A minibinder against the antitermination protein NusB

The target was NusB, a bacterial transcription antitermination protein, with this sequence: MSRGGSQRRQRARRRAVQALYQWQFTEQPAADILAQFREAQNLSEVDADYFAALVAGAIDEAETLDARLEPFLDRPLKQVDAVERAILRLGAWELLHAPDVPHRVILNESIDLAHRFGSEQGHAWINAVLDRAAREWRPDEVG

The starting design was a helical minibinder of 82 residues: MSEVEKEADELYEIFKKNAENIGKQSSELPKFVKELLKIATELLAKALDEGFDEMTDAQKVIFLFSNKVFTEDEGLRELLKQ

The predicted pose of the binder on its target:
Amino acid sequence: MSRGGSQRRQRARRRAVQALYQWQFTEQPAADILAQFREAQNLSEVDADYFAALVAGAIDEAETLDARLEPFLDRPLKQVDAVERAILRLGAWELLHAPDVPHRVILNESIDLAHRFGSEQGHAWINAVLDRAAREWRPDEVG
Amino acid sequence: MSEVEKEADELYEIFKKNAENIGKQSSELPKFVKELLKIATELLAKALDEGFDEMTDAQKVIFLFSNKVFTEDEGLRELLKQ
């Protein structure tokens, strides 16, 4: 992936966290959230296709993602901060459904999202959860 | 606890008490809750794009308050569906 494409995907992840945050409380259909964001947001510097894949994928797979994450959590996901919950769901979706993205990129991007949100200890916890998931779900890649 | 976290917690307690007093789910409370979510998602975008620490104290308080409302109160979350 080119350097410009990597930044466009980083922006896609930021918008997807925002979209999932809204979805977690409204339970709107993914199509409605995507339409809202396309109309209200400037997506010209965002990888819009990747943004749509993240949002629709995470929403459609939410129950499966939550069940797959559960063994790695120290508390129920509903008791996790809503921003951190969105970050975990997106990271889990990428680990399961984006094999072209290396696990280290997924982890680093998830940690960066947590840092930007201002979670002083949340980024370490998110890294620990997703690292355990990556070791189990991508064993050939992680070793 | 930081000063902004303390202020957000205090605001949440005041809001929760007032929401209980309204009690009957007047049309103004669902409108307020929907506007609060819109503000919270805009502030989240700002935090993700620019960094939470770059936000003003007022913006931090409003986001932390809003996040607490939506995370902790299912009854208020249900108002988003009206």
């Amino acid at each position: 992936m080119s350097r410009g494409g990597s930044q466009r995907r980083q922006r896609a992840r930021r918008r997807a966290v925002q979209a999932l945050y809204q979805w977690q409380f409204t339970e709107q259909p993914a199509a409605d959230i995507l339409a809202q964001f396309r109309e209200a947001q400037n997506l010209s510097e965002v990888d819009a296709d990747y943004f749509a894949a993240l949002v629709a994928g995470a929403i459609d797979e939410a129950e499966t993602l939550d069940a797959r994450l559960e063994p790695f959590l120290d508390r129920p996901l509903k008791q996790v901060d809503a921003v951190e919950r969105a970050i975990l769901r997106l990271g889990a979706w990428e680990l399961l459904h984006a094999p072209d993205v290396p696990h280290r990129v997924i982890l680093n991007e998830s940690i960066d999202l947590a840092h930007r949100f201002g979670s002083e200890q949340g980024h370490a916890w998110i890294n620990a959860v997703l690292d355990r998931a990556a070791r189990e779900w991508r064993p050939d890649e992680v070793g | 606890m930081s000063e902004v976290e303390k202020e957000a917690d205090e605001l949440y307690e005041i809001f929760k008490k007032n929401a209980e007093n309204i009690g009957k789910q007047s049309s103004e409370l669902p409108k307020f809750v929907k506007e609060l979510l819109k503000i919270a998602t805009e502030l989240l975008a700002k935090a993700l794009d620019e960094g939470f620490d770059e936000m003003t104290d007022a913006q931090k308080v409003i986001f932390l308050f809003s996040n607490k409302v939506f995370t902790e109160d299912e009854g208020l979350r249900e108002l988003l569906k009206q």

The site on NusB was largely helical. It offered nonpolar surface at V17, Y21, F25, V83, L113 and F117, polar groups at Q18, Q22 and T26, positive charges at R14, R15 and R116, and negative charges at E27 and D81. Every structure described here was predicted, and every outcome was computed from those models rather than measured. Each trial edited the running best binder, initially the starting design.

Trial 1 changed L to D at position 48, G to W at position 51 and F to L at position 70. L48 had rested against target R14, V17 and L113, G51 had grazed R116, and F70 had met F25. The variant ranked far worse. No reliable complex emerged, perhaps because aspartate put a charge against nonpolar surface, though the edits were not tested separately.

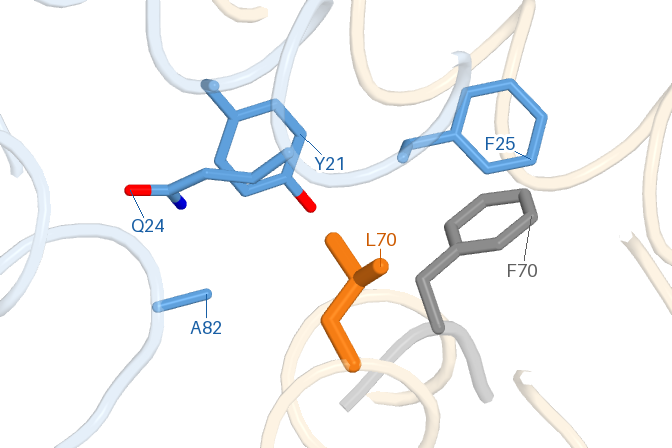
F to L at position 70, with the old side chain gray, the new one orange, and target Y21, Q24, F25 and A82 blue. These views use one predicted model apiece and draw its polar contacts as dashes; only those that persist from model to model count as bonds in the text.

Trial 2 changed L to F at position 37, T to V at position 41 and N to H at position 67. In helix 2, L37 had only brushed target Y21, Q22, F25 and T26, while T41 lay against Y21 and Q22. In helix 3, N67 had hydrogen-bonded to target Y21 and D81. The predicted effect was positive, and this became the running best. F37 packed where leucine had brushed, V41 met target Q18 and Y21, and H67 preserved the hydrogen bonds. The broad phenyl ring plausibly filled space better, but no edit could be credited alone.

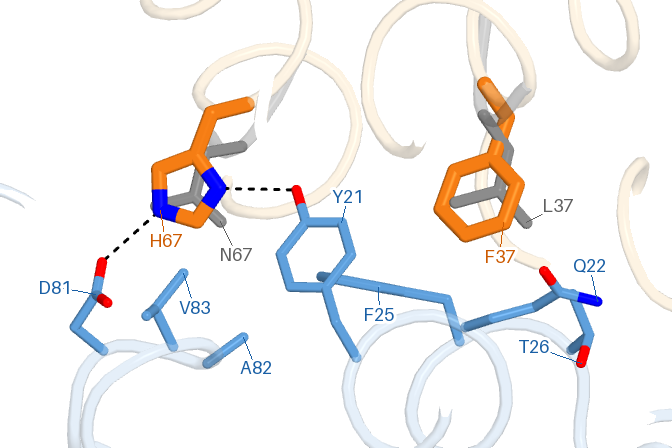
N to H at position 67 and L to F at position 37, with target Y21, Q22, F25, T26 and D81.

Trial 3 changed F to L at position 37, A to V at 40, L to K at 44 and L to M at 48. F37 had covered the target's F25 patch, A40 had grazed Y21, L44 had sat among Y21, V83 and F117, and L48 against R14 and V17. Predicted affinity fell sharply. The binder could not be placed reliably, and burying lysine's charge was a likely cause.

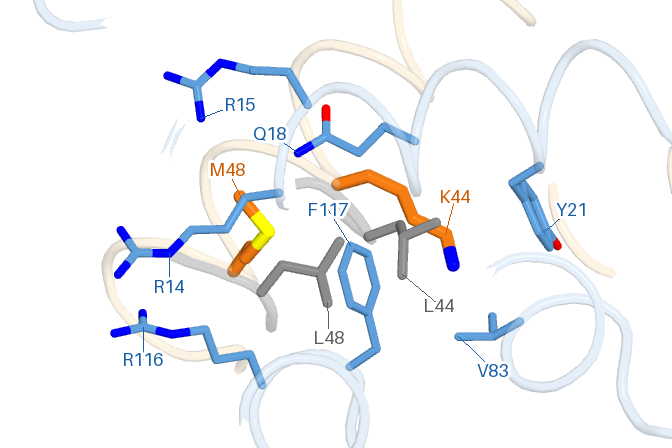
L to M at position 48 and L to K at position 44, with target R14, Y21, V83 and F117.

Trial 4 changed E to A at position 42, L to E at 44, H to S at 67 and K to I at 81. E42 had skimmed target Q18, L44 had occupied the nonpolar patch, H67 had bonded to Y21 and D81, and K81 had paired with E27. The set was predicted to be strongly deleterious. Its binding mode was unresolved, consistent with position 44 tolerating neither charge, although lost polar partners may also have mattered.

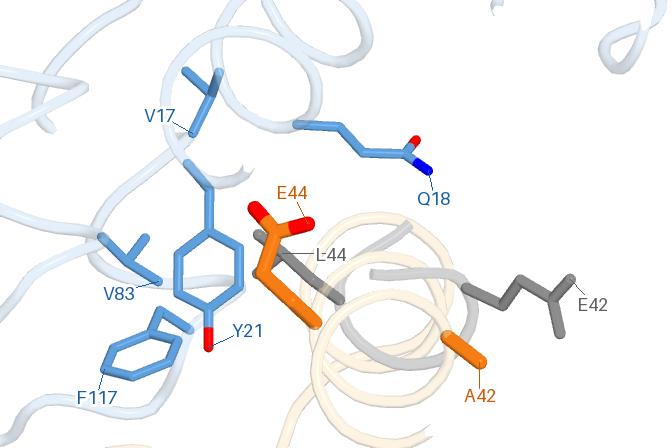
L to E at position 44 and E to A at position 42, with target Q18, Y21, V83 and F117.

Trial 5 changed V to I at position 41, K to L at 46, A to E at 58 and E to K at 78. Only V41 had made steady contact, with target Q18 and Y21. The edits were predicted to be neutral, and the running best stayed. I41 also reached target Q22, but binder L44 and A45 lost packing, possibly offsetting that gain.

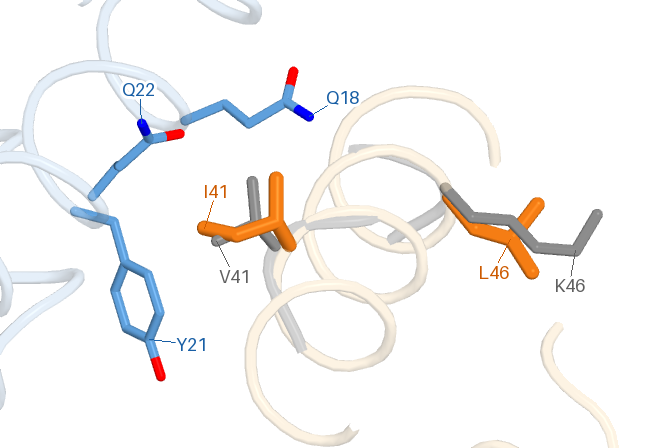
V to I at position 41 and K to L at position 46, with target Q18, Y21 and Q22.

Trial 6 changed E to H at position 50, F to L at 63, F to Y at 70 and R to K at 77. E50 had grazed target R116, F63 had met F117, and the other two had leaned on F25. This design ranked far worse. Y70 and K77 still touched target F25, whereas L63 left the interface, suggesting that its aromatic ring had been useful.

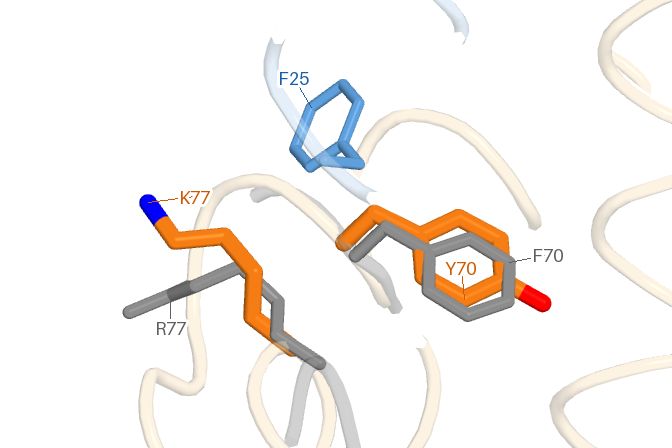
R to K at position 77 and F to Y at position 70, with target F25.

Trial 7 changed Q to E at position 25, S to N at 26, P to I at 30 and A to G at 40. A40 had brushed target Y21, and the others had no steady partner. Predicted affinity rose, and all four edits entered the running best. None of the new residues steadily touched NusB, so contacts did not explain the gain.

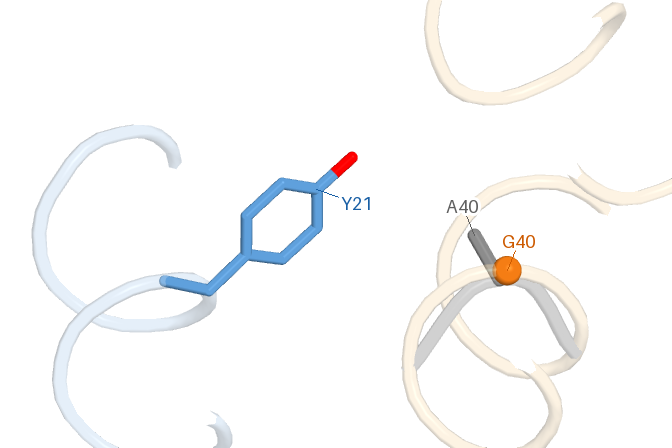
A to G at position 40, with target Y21.

Trial 8 changed V to L at position 41, F to Y at 52 and R to F at 77. V41 had touched target Q18 and Y21, and R77 target F25. Loop residue F52 had lain on target F117, with a backbone-to-backbone hydrogen bond to R116. The predicted effect was negative. L41 shifted its packing from target Q18 to Q22, and binder A45 also left Q18, hinting at a poorer fit of helix 2.

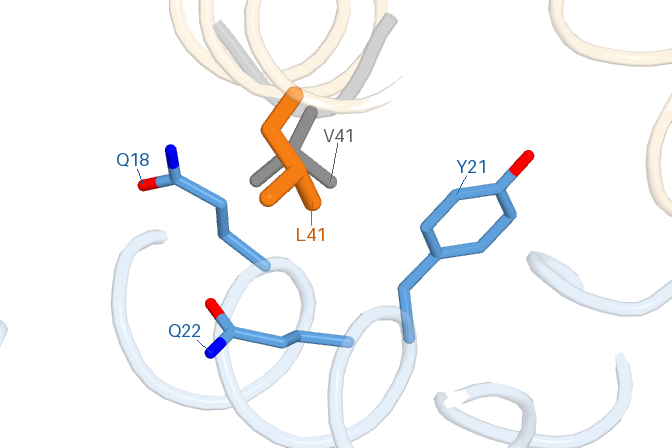
V to L at position 41, with target Q18, Y21 and Q22.

Trial 9 changed A to M at position 45, F to Q at 52 and R to F at 77, whose side chains had met target Q18, F117 and F25 respectively. The combination was predicted to be very harmful. M45 reached target R15, and Q52 hydrogen-bonded to the backbone of target F117, but its backbone bond to R116 disappeared. That loss may have outweighed the additions.

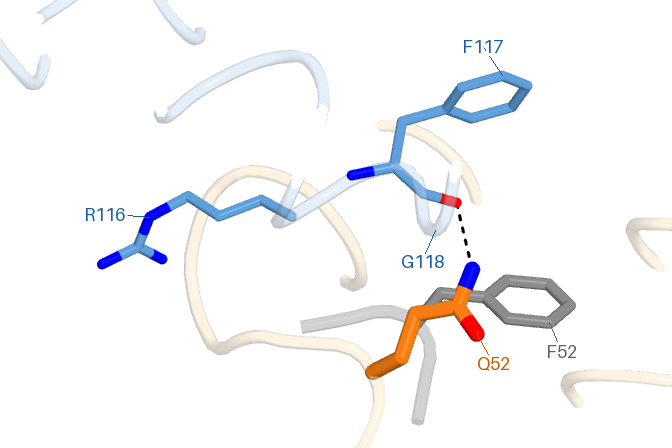
F to Q at position 52, with target R116, F117 and G118.

Trial 10 changed A to S at position 45, F to I at 52, H to K at 67 and F to I at 70. Their target partners had included Q18, F117, Y21 with D81, and F25, respectively. The variant ranked worse. S45 hydrogen-bonded to target R15 and Q18, and K67 formed a salt bridge with D81 but left Y21. Binder D49 also lost target R14, so the new polar contacts may not have repaid those surrendered.

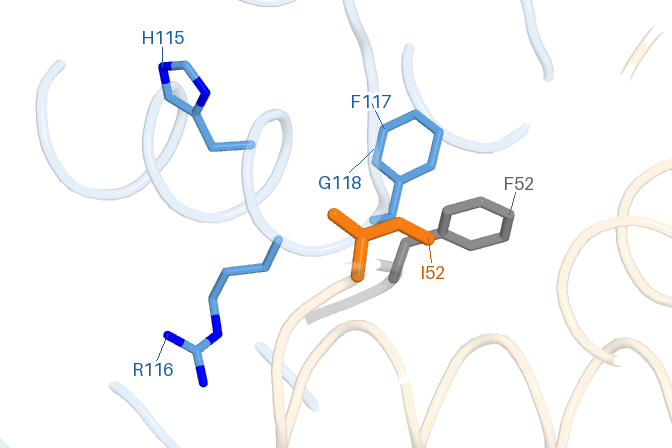
F to I at position 52, with target R116, F117 and G118.

Trial 11 changed F to I at position 37, A to L at 45, A to K at 47 and K to L at 81. F37 had spanned target Q22, F25 and T26, A45 had met Q18, A47 had grazed R116, and K81 had paired with E27. Predicted affinity fell steeply. L45 and K47 gained contacts, but I37 kept only target F25, salt bridges to R15 and E27 vanished, and binder F52 lost its backbone bond. Larger side chains may have displaced helix 2.

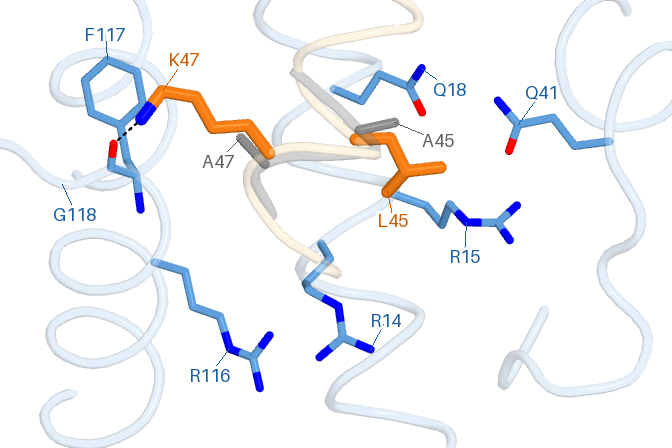
A to L at position 45 and A to K at position 47, with target R14, R15, Q18 and F117.

Trial 12 changed F to M at position 37, L to A at 44 and L to N at 48. These had formed a hydrophobic stripe along helix 2, facing target F25, V83 and V17 respectively. The predicted effect was strongly negative. No dependable docking was found, probably because small alanine and polar asparagine replaced so much nonpolar surface.

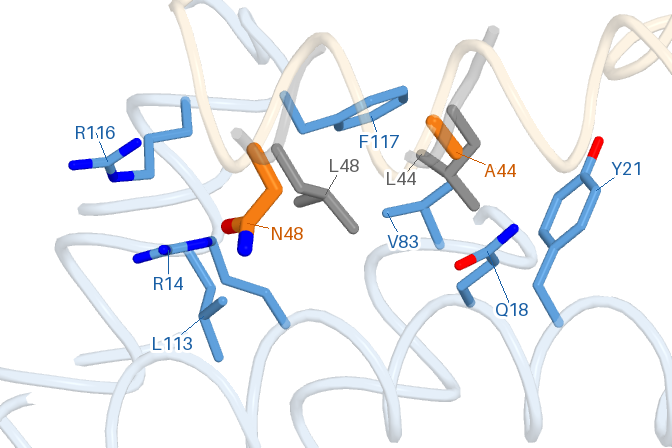
L to N at position 48 and L to A at position 44, overlaid on the earlier design's pose, with target R14, Y21, V83 and F117.

Trial 13 changed F to V at position 37, D to E at 49 and R to Y at 77. F37 and R77 had both touched target F25, while D49 had bridged to R14 and R15. The result ranked far worse. V37 made no steady contact, E49 kept its salt bridge only to target R14, and Y77 stayed on F25. Lost packing and a repositioned carboxylate were both plausible causes.

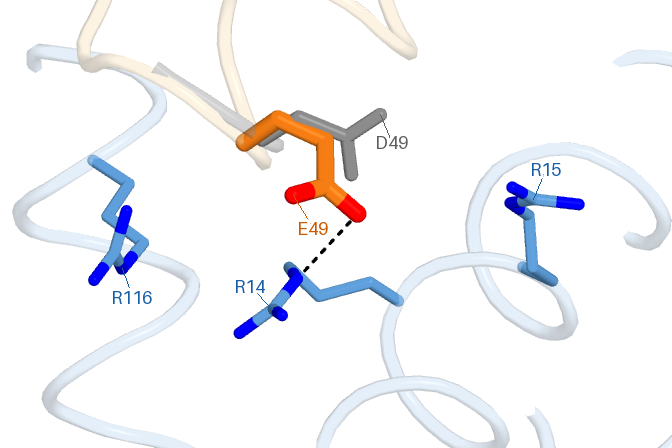
D to E at position 49, with target R14, R15 and R116.

Trial 14 changed F to V at position 37, E to H at 42 and L to F at 48. F37 had covered target Q22, F25 and T26, E42 had skimmed Q18, and L48 had met R14 and V17. Together they were predicted to be highly deleterious. F48 additionally reached target V83 and L113, but V37 scarcely touched NusB, again suggesting that valine was too short.

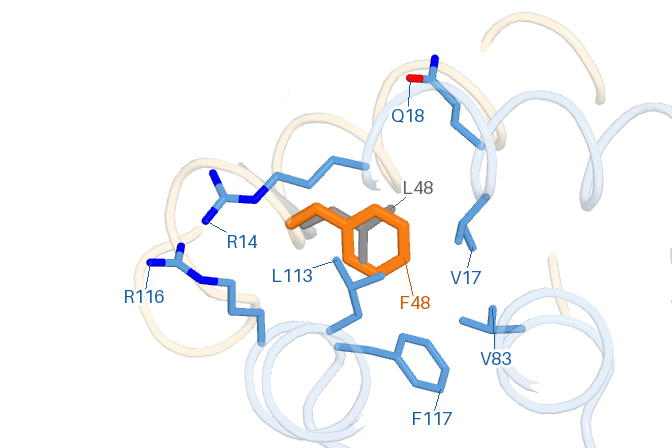
L to F at position 48, with target R14, V17, V83 and L113.

Trial 15 changed F to L at position 52, F to V at 63, F to Q at 70 and K to D at 81. F52 and F63 had shared target F117, F70 had met F25, and K81 had paired with E27. Predicted affinity fell a long way. The complex was left uncertain, plausibly because aromatic packing was removed and aspartate would repel target E27.

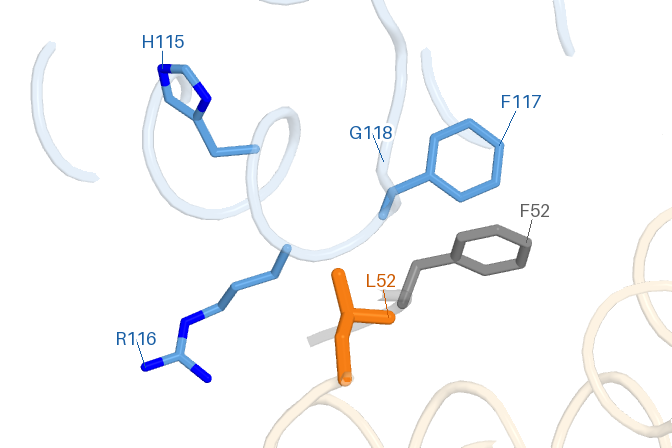
F to L at position 52, overlaid on the earlier design's pose, with target R116, F117 and G118.

Trial 16 changed D to W at position 49, F to L at 70 and K to F at 81. D49 had paired with target R14 and R15, F70 had touched F25, and K81 had paired with E27. The edits were predicted to be severely harmful. No convincing arrangement appeared, perhaps because neutral rings could not replace the salt bridges.

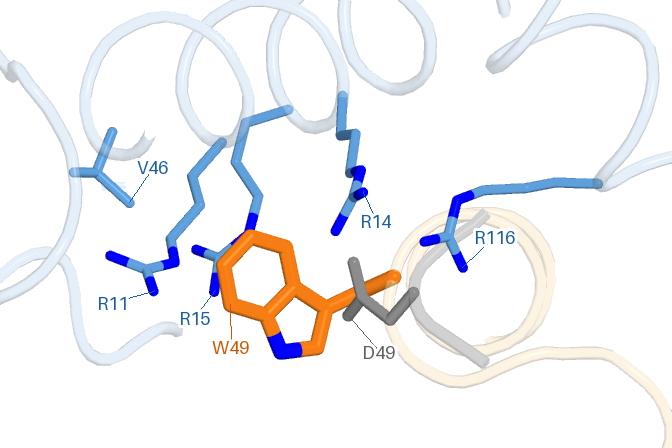
D to W at position 49, with target R14, R15 and R116.

Trial 17 changed L to F at position 44, F to Y at 52, R to N at 77 and L to M at 80. L44 had met target Y21, V83 and F117, and the others F117, F25 and T26 respectively. It ranked far worse. F44 spread onto target V17 and Q18, but binder V41 lost its backbone bond to Q18, and N77 hardly reached target F25. The larger ring may have crowded helix 2.

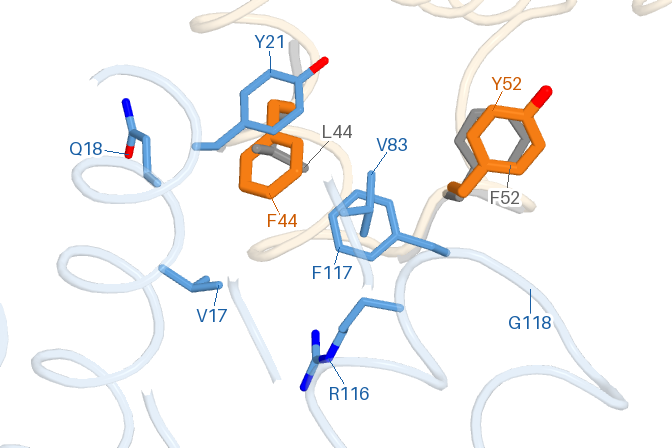
L to F at position 44 and F to Y at position 52, with target Q18, Y21, V83 and F117.

Trial 18 changed F to M at positions 37 and 63, L to M at 44 and F to A at 70. F37 and F70 had shared target F25, while L44 and F63 had shared F117. The predicted effect was large and negative. The binder found no well-defined placement, suggesting that flexible methionines and a short alanine could not reproduce the original shape.

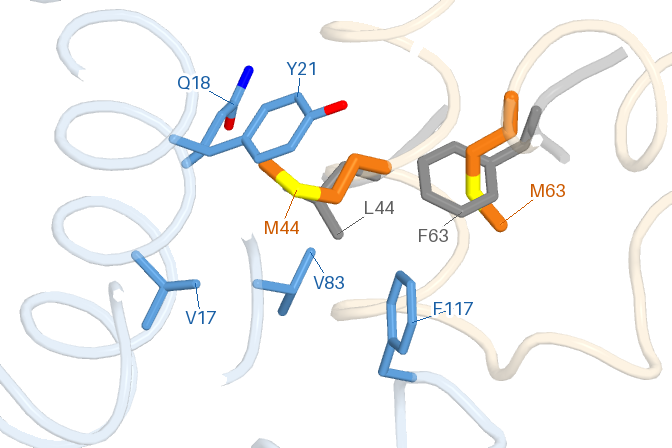
L to M at position 44 and F to M at position 63, with target Y21, V83 and F117.

Trial 19 changed F to R at position 37, F to L at 52 and K to I at 81. F37 had covered target Q22, F25 and T26, F52 had engaged R116 and F117, and K81 had paired with E27. Predicted affinity fell greatly. R37 retained only target T26, L52 lost the backbone bond, and I81 lost the salt bridge. Any of these could have contributed.

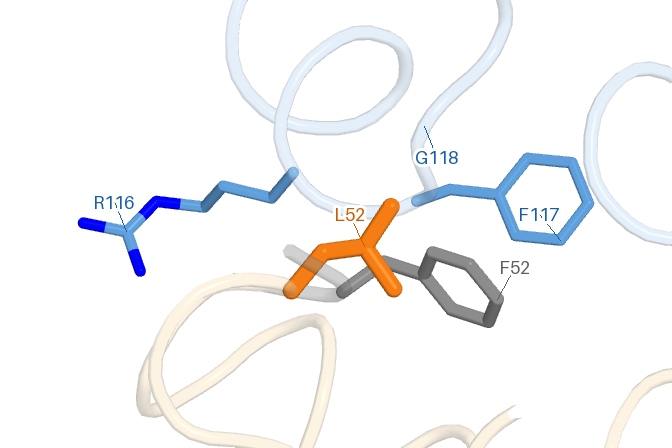
F to L at position 52, with target R116, F117 and G118.

The overall best was the design from trial 7, which also carried the edits of trial 2. It ranked far better than the start and had a confidently predicted interface. Its sequence was: MSEVEKEADELYEIFKKNAENIGKENSELIKFVKELFKIGVELLAKALDEGFDEMTDAQKVIFLFSHKVFTEDEGLRELLKQ

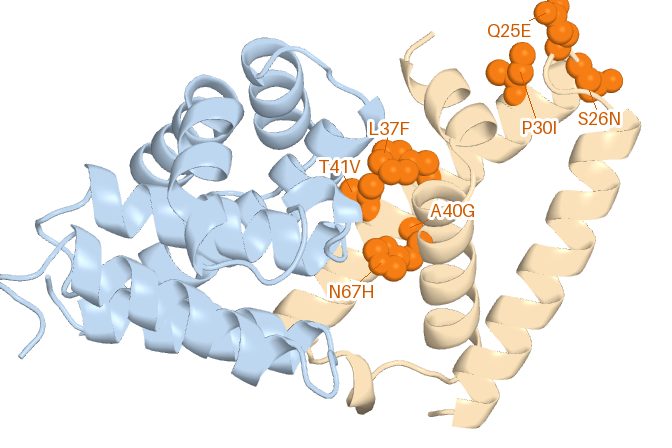
The final complex, with the target pale blue, the binder pale orange and side chains differing from the start as orange spheres.

Because edits always came in groups, preferences at single positions remained inferences. The predictions favored a closely fitted nonpolar face on binder helix 2: phenylalanine at 37 over target Q22, F25 and T26, valine or isoleucine at 41, a small alanine at 45 beside target Q18, and leucines at 44 and 48 against the target's nonpolar surface. They also favored phenylalanines at 52 and 63 against target F117, with F70 and R77 against target F25.

The favored polar contacts were binder D49 with target R14 and R15, binder H67 with target Y21 and D81, binder K81 with target E27, and the backbone of binder F52 with that of target R116. The predictions argued against charge at 44 or 48, against removing the aromatic rings, and against extra bulk that gained packing at the expense of these hydrogen bonds and salt bridges.